# Mutations in a minibinder against a rubrerythrin domain protein

The target is a bacterial protein containing a rubrerythrin diiron-binding domain.

Target sequence: MRGYLNDCCKIELLASRIYQHFAAQGNFPERLRETFTQLARDEEDHARQFDLALELPEGALGDVKRVAWERIAAGLDRIRAKFQDLHHEPCTAEQALKTALQLEKDFIRIHLDNSLYIEDQRIRQLFAGLARADEEHLATLREAIIWWNRRQELHSVPRSAG

Starting binder, 83 residues: MKLSKKTKKFEKVVKKQYKKLKGKEKKKGDDSFTMFEGRLFFLASGFLFFAKQVKKNPKDKKLRRKLRKFEIELERLLKKASR

Here is the predicted structure of the unmutated complex.
Amino acid sequence: MRGYLNDCCKIELLASRIYQHFAAQGNFPERLRETFTQLARDEEDHARQFDLALELPEGALGDVKRVAWERIAAGLDRIRAKFQDLHHEPCTAEQALKTALQLEKDFIRIHLDNSLYIEDQRIRQLFAGLARADEEHLATLREAIIWWNRRQELHSVPRSAG
Amino acid sequence: MKLSKKTKKFEKVVKKQYKKLKGKEKKKGDDSFTMFEGRLFFLASGFLFFAKQVKKNPKDKKLRRKLRKFEIELERLLKKASR
Repeated sequence: MRGYLNDCCKIELLASRIYQHFAAQGNFPERLRETFTQLARDEEDHARQFDLALELPEGALGDVKRVAWERIAAGLDRIRAKFQDLHHEPCTAEQALKTALQLEKDFIRIHLDNSLYIEDQRIRQLFAGLARADEEHLATLREAIIWWNRRQELHSVPRSAG
Repeated sequence: MKLSKKTKKFEKVVKKQYKKLKGKEKKKGDDSFTMFEGRLFFLASGFLFFAKQVKKNPKDKKLRRKLRKFEIELERLLKKASR
């Protein structure tokens, strides 16, 4: 159980670092940098919730099924790879928005799936609450994407003159 | 060392909230909780558990730190709810 929760915590911390990386891109509009800053702060809060869960006695947490832990370990490997890739080349605002959107979709799946398999009510409620927070993040990102697309359309109005 | 006066007062508030959530769980199931209720349930459970442990072992600094961690996060959650 403790290793499982520790891996969950690592996922949230890496997500925060990905969002911090996007927020640090000076070529991004302020609207997007502020969005990513808030997402990064939220993921640090999520990591703190897992850190609090680690304070609970192991006997109170029960056993985690091997399949559930394997899914978290695979998720950790995927987000670790995404974080490493971000340091190889600059990303566009469009790429950052797409990456963030996919990351939050993956989080909803992970958190909802885990909420179904955890027997401890406290830990189930933690995962269910995180899935709800991920849904709010999706809404925030969809609004940011709409704003971004509209901004690009206004700047890309076709010109007939040569 | 005993629980502080402030923490004892806070414990009474948290017990009330926890009892309400346990009652809702028995009536409607735990899938009826909102996000706020789920977080409150998690944090309240941890806080009350460590409050009991500190009462049994009042000189244990590790238990006091754990209790304080849950107390801080509960205070943050309840402060947001009062806005």

The site comprises two helical stretches of the target, Asp45 to Glu55 and Gln121 to Glu136, plus loop residues Leu56 and Pro57. All structures and binding effects here are computed and would need confirming by experiment. Each candidate carries mutations in the binder and is compared with the reference, the best design so far, which is initially the starting binder.

## Contacts along the binder's helices and loop

With R39T and L43K in helix 2, the modelled interface deteriorates. In the reference, binder Arg39 forms a salt bridge with target Asp45, while Leu43 only grazes target Gln49 and Leu52. The candidate cannot be placed reliably, perhaps because threonine cannot supply that charge pair.

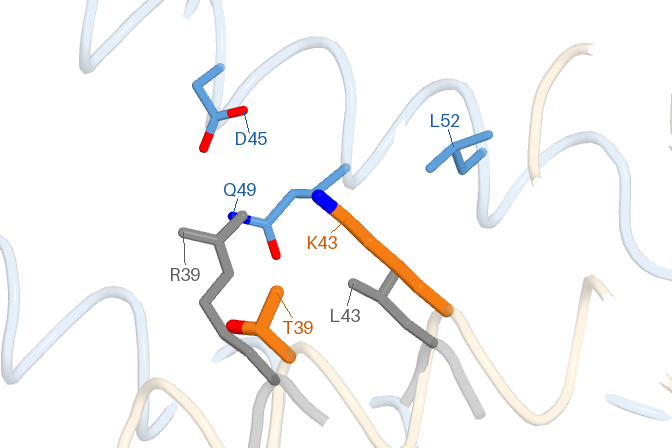
L43K and R39T near target Asp45, Gln49 and Leu52, with old side chains gray, new ones orange and target residues blue. Dashes in these pictures mark polar contacts in a single prediction; a bond that most other predictions lack is treated as absent in the text.

D30E in the loop and F49Y in helix 2 are predicted to be harmless, and the reference stays. Glu30 keeps the salt bridge to target Arg124 and trades a backbone hydrogen bond with Gln125 for a hydrogen bond to Gln121. Tyr49 rests on target Pro57 as phenylalanine did, and binder Phe42 additionally reaches Leu126.

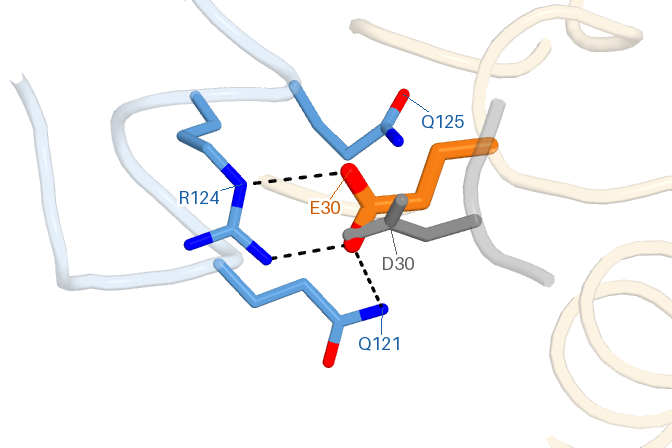
D30E with target Gln121, Arg124 and Gln125.

Computed binding goes down sharply with K69Y and F70M in helix 3. Binder Lys69 originally pairs with target Glu55, and Phe70 lies against target Leu52. No dependable binding mode emerges, and losing either the charge or the ring could be responsible.

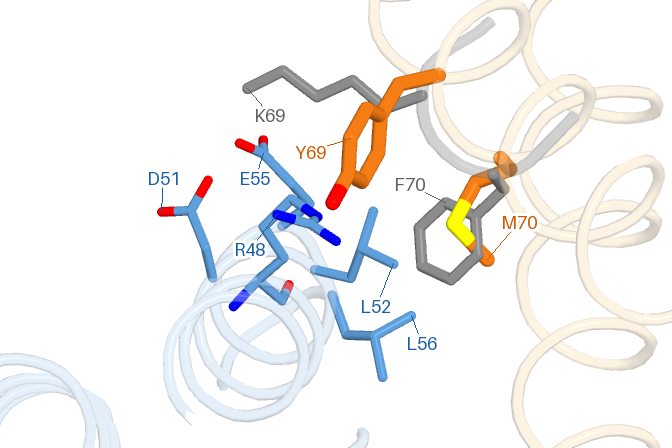
K69Y and F70M, overlaid on the earlier design's pose, near target Leu52 and Glu55.

F49L and F70L, in helices 2 and 3, are predicted to impair binding severely. The original rings cover target Pro57 and Leu52, respectively. The candidate's placement is uncertain, suggesting that hydrophobicity without a broad ring is insufficient at one or both positions.

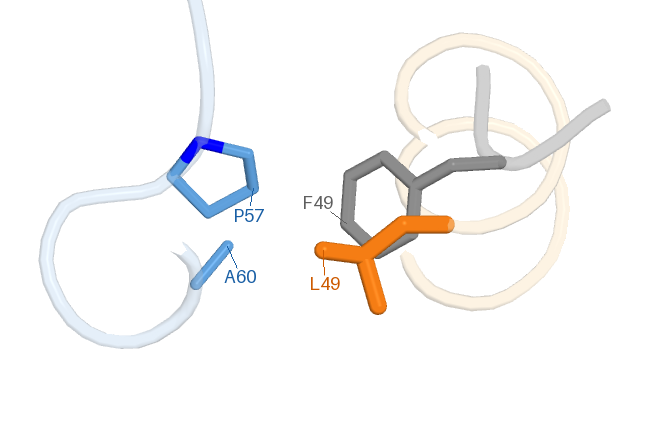
F49L with target Pro57 and Ala60.

D30F in the loop and F42Y in helix 2 leave computed binding about level and are not adopted. Phe30 gives up the salt bridge but lies against target Arg124, Gln125 and Ala128. Tyr42 loses Leu52, keeps Ala53 and Arg122, reaches Ile123 and Leu126, and hydrogen bonds to the target backbone at Gln49 and Ala53. Gains and losses may cancel.

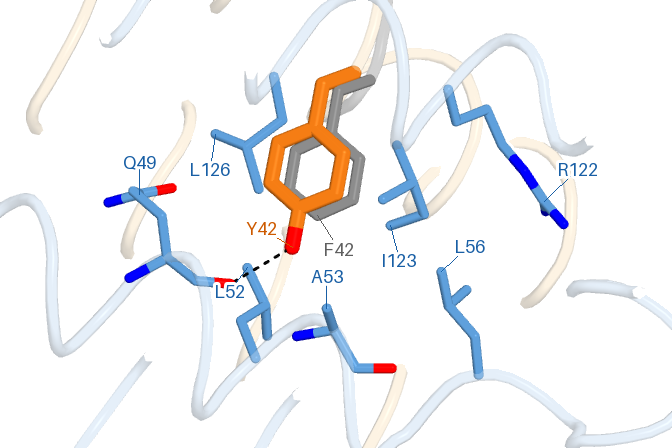
F42Y among target Gln49, Leu52, Ala53, Arg122, Ile123 and Leu126.

The modelled interface holds steady with F41I in helix 2 and K69R in helix 3, so the reference is retained. Ile41 touches only target Gln125, whereas phenylalanine also met Gln121 and Arg122. Arg69 preserves the Glu55 salt bridge, adds another to target Asp51 and contacts Leu52, possibly compensating.

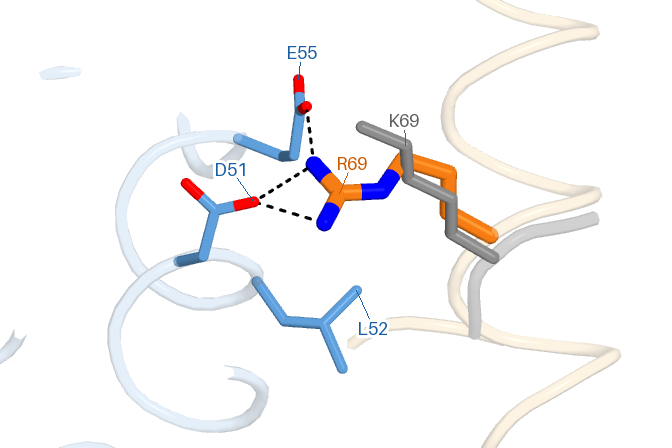
K69R with target Asp51, Leu52 and Glu55.

## Helix 2 and its flanking contacts

E25I in helix 1 and F42V in helix 2 are predicted to be harmful. In the reference, binder Glu25 hydrogen bonds to target Gln121, and Phe42 bridges both target stretches through Leu52, Ala53 and Arg122. Isoleucine cannot make that bond and valine is probably too short, though the candidate's own contacts are unresolved.

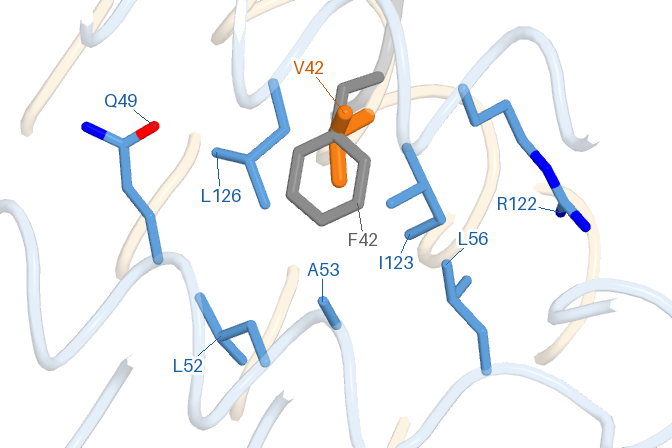
F42V near target Leu52, Ala53 and Arg122.

Computed binding goes down with F41N and S45I in helix 2. Binder Phe41 originally covers target Gln121, Arg122 and Gln125, with Ser45 also against Arg122. Asparagine offers less nonpolar surface and isoleucine may crowd Arg122, but the model is too uncertain to tell.

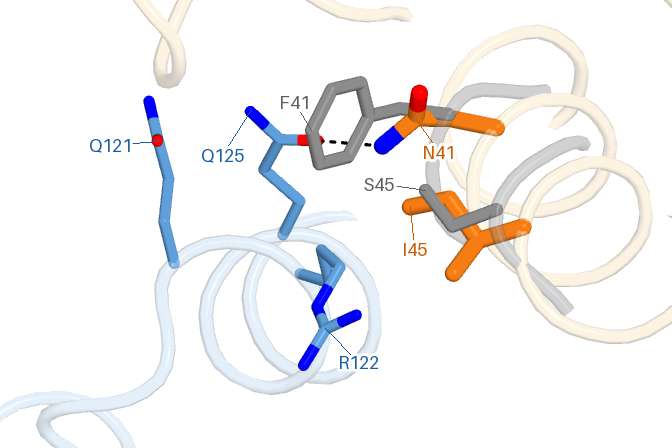
F41N and S45I near target Gln121, Arg122 and Gln125.

F42M and L43F in helix 2, with R76Q in helix 3, make the modelled interface deteriorate greatly. They remove the bridging ring, enlarge a side chain that skims target Gln49 and Leu52, and neutralize a positive charge near target Arg48. Any relief of repulsion appears outweighed, and no reliable complex forms in the model.

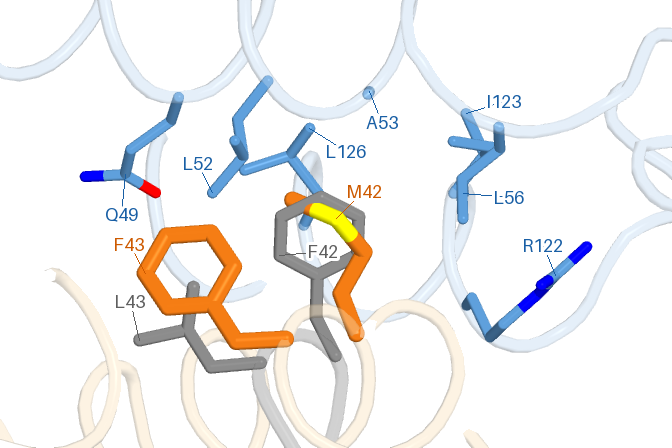
F42M and L43F near target Gln49, Leu52, Ala53 and Arg122.

Together, E25D in helix 1 and K69V in helix 3 are predicted to impair binding. Aspartate may fall short of target Gln121, which Glu25 reaches, and valine cannot replace the lysine's salt bridge to target Glu55. The new contacts cannot be established.

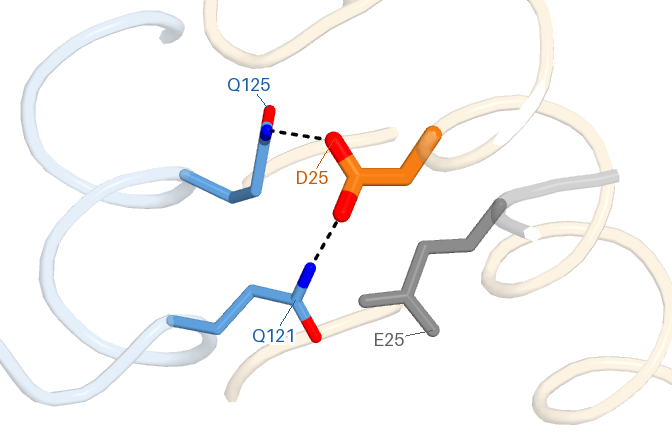
E25D near target Gln121 and Gln125.

The modelled interface also deteriorates with F49N in helix 2 and K66N in helix 3. These remove the ring over target Pro57 and the lysine's salt bridge to target Glu55. Short, neutral asparagine seems ill suited to either role, and the binder's position becomes doubtful.

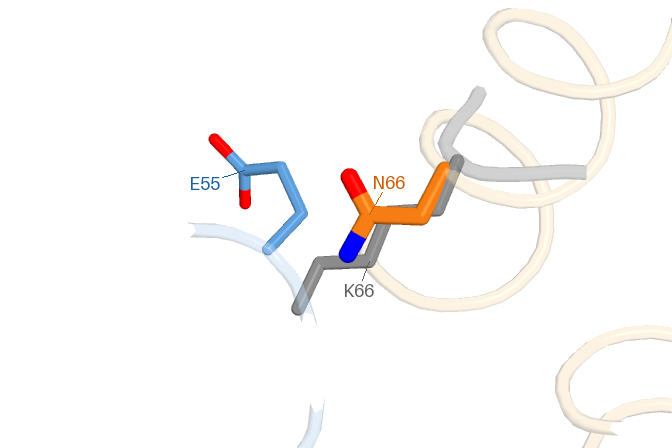
K66N near target Glu55.

F42K in helix 2 and E73Q in helix 3 are predicted to be very harmful. Lysine brings a positive charge to a largely nonpolar patch beside target Arg122. Glutamine forfeits Glu73's salt bridge with target Arg48, although it also removes a like charge near Asp45. No trustworthy arrangement is available to separate these effects.

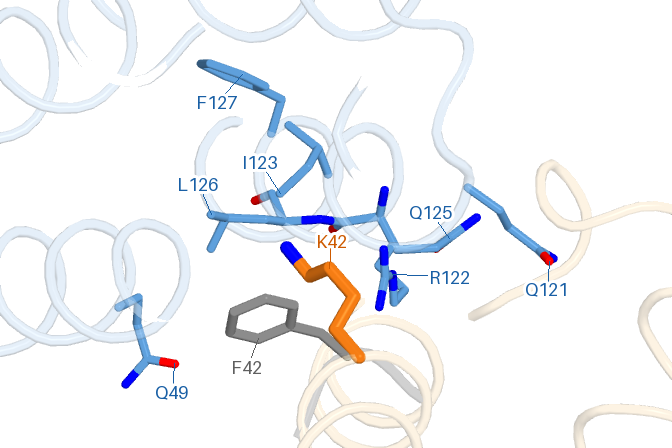
F42K, overlaid on the earlier design's pose, near target Arg122, Ile123 and Leu126.

With F33Y in the loop and F42T in helix 2, computed binding goes down. The ring that met target Gln125 gains a hydroxyl, while the ring spanning Leu52, Ala53 and Arg122 disappears. The latter seems the likelier cause, though the binding mode is undetermined.

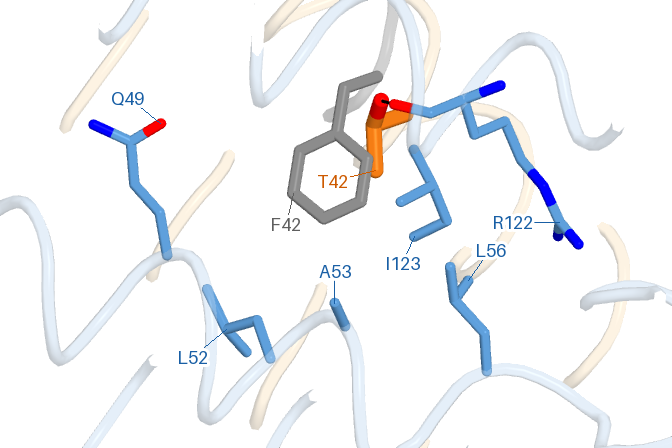
F42T near target Leu52, Ala53 and Arg122.

F42S in helix 2 and K69R in helix 3 lower computed binding steeply. The candidate lacks a credible placement, but arginine was tolerated earlier, when it kept the salt bridge to target Glu55. Suspicion therefore falls on serine, which would leave the space between target Leu52 and Arg122 unfilled.

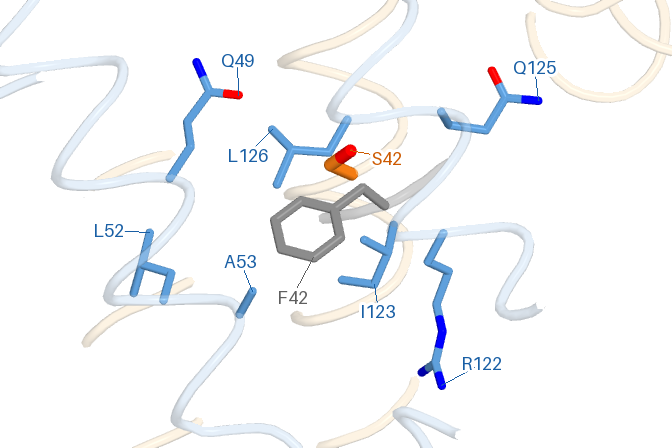
F42S near target Leu52, Ala53 and Arg122.

## The loop, the start of helix 2 and helix 3

D30E in the loop, F70Y in helix 3 and R83Q at the C-terminus are predicted to be helpful, and this candidate becomes the reference. Glu30 retains the links to target Arg124 and Gln125, touches Gln121 and adds a hydrogen bond to Gln125. Tyr70 still lies against target Leu52 and now hydrogen bonds to its backbone, while binder Phe42 gains Leu126. Position 83 has no persistent contact before or after. Since D30E appeared in a neutral pair earlier, the tyrosine hydroxyl is a plausible contributor, but it is not isolated.

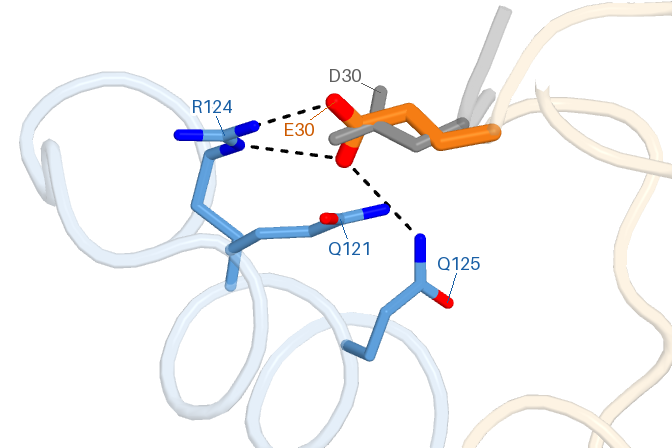
D30E with target Gln121, Arg124 and Gln125.

With M35R and G38S in helix 2, the modelled interface improves greatly, and both are carried into a new reference. Arg35 keeps methionine's contacts with target Arg132 and Ala133 and adds a salt bridge to Glu136. Where glycine scarcely met target Gln125, Ser38 hydrogen bonds to both Gln125 and Arg132. Binder Phe33 also gains a backbone hydrogen bond with Arg132. Both mutations appear to supply partners for polar target groups, and their shares cannot be separated.

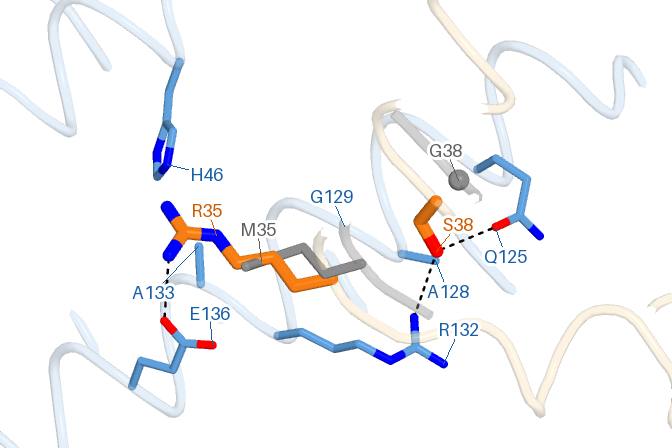
M35R and G38S with target Gln125, Arg132, Ala133 and Glu136.

E30D in the loop, F49M in helix 2 and E73D in helix 3 are predicted to impair binding and are not kept. Asp30 holds target Arg124 but loses the hydrogen bond to Gln121 and keeps only a backbone bond with Gln125. Met49 and Asp73 retain their predecessors' partners, so their contacts explain little. Elsewhere, binder Arg39 approaches the like charge of target Arg48, and Phe42 loses target Gln49, hinting at a less favorable fit.

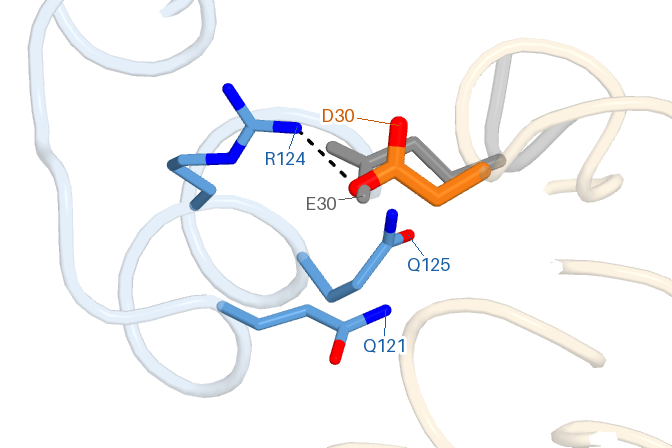
E30D with target Gln121, Arg124 and Gln125.

## The resulting interface

The best design carries D30E, M35R, G38S, F70Y and R83Q. Its interface is modelled with confidence, and its predicted binding is far better than that of the starting binder.

Final sequence: MKLSKKTKKFEKVVKKQYKKLKGKEKKKGEDSFTRFESRLFFLASGFLFFAKQVKKNPKDKKLRRKLRKYEIELERLLKKASQ

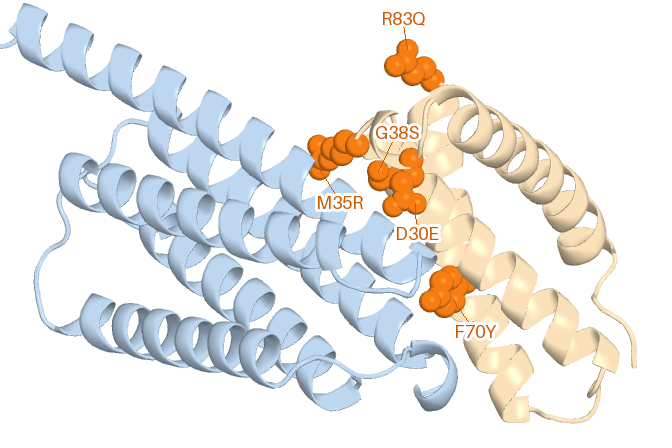
The final complex, with the target pale blue, the binder pale orange and side chains that differ from the start as orange spheres.

The predictions favor an aromatic center surrounded by matched polar groups, although every mutation was evaluated in combination. Binder position 42 suits phenylalanine or tyrosine, bridging the target's two helical stretches. Rings are also preferred at 49, against target Pro57, and at 70, where tyrosine reaches the backbone of target Leu52. Position 41 suits a hydrophobic side chain against target Gln125.

Around this center, the largest predicted gain comes with Arg35 facing target Glu136 and Ser38 bonding to target Gln125 and Arg132. The favored design also pairs binder Glu30 with Arg124, Glu25 with Gln121, Arg39 with Asp45 and Glu73 with Arg48. It keeps Lys66 and Lys69 beside target Glu55, with arginine apparently acceptable at 69.

The predictions argue against non-aromatic residues at 42, 49 and 70, and against removing the charges at 39, 66, 69 and 73, since every candidate with such a mutation has poorer computed binding.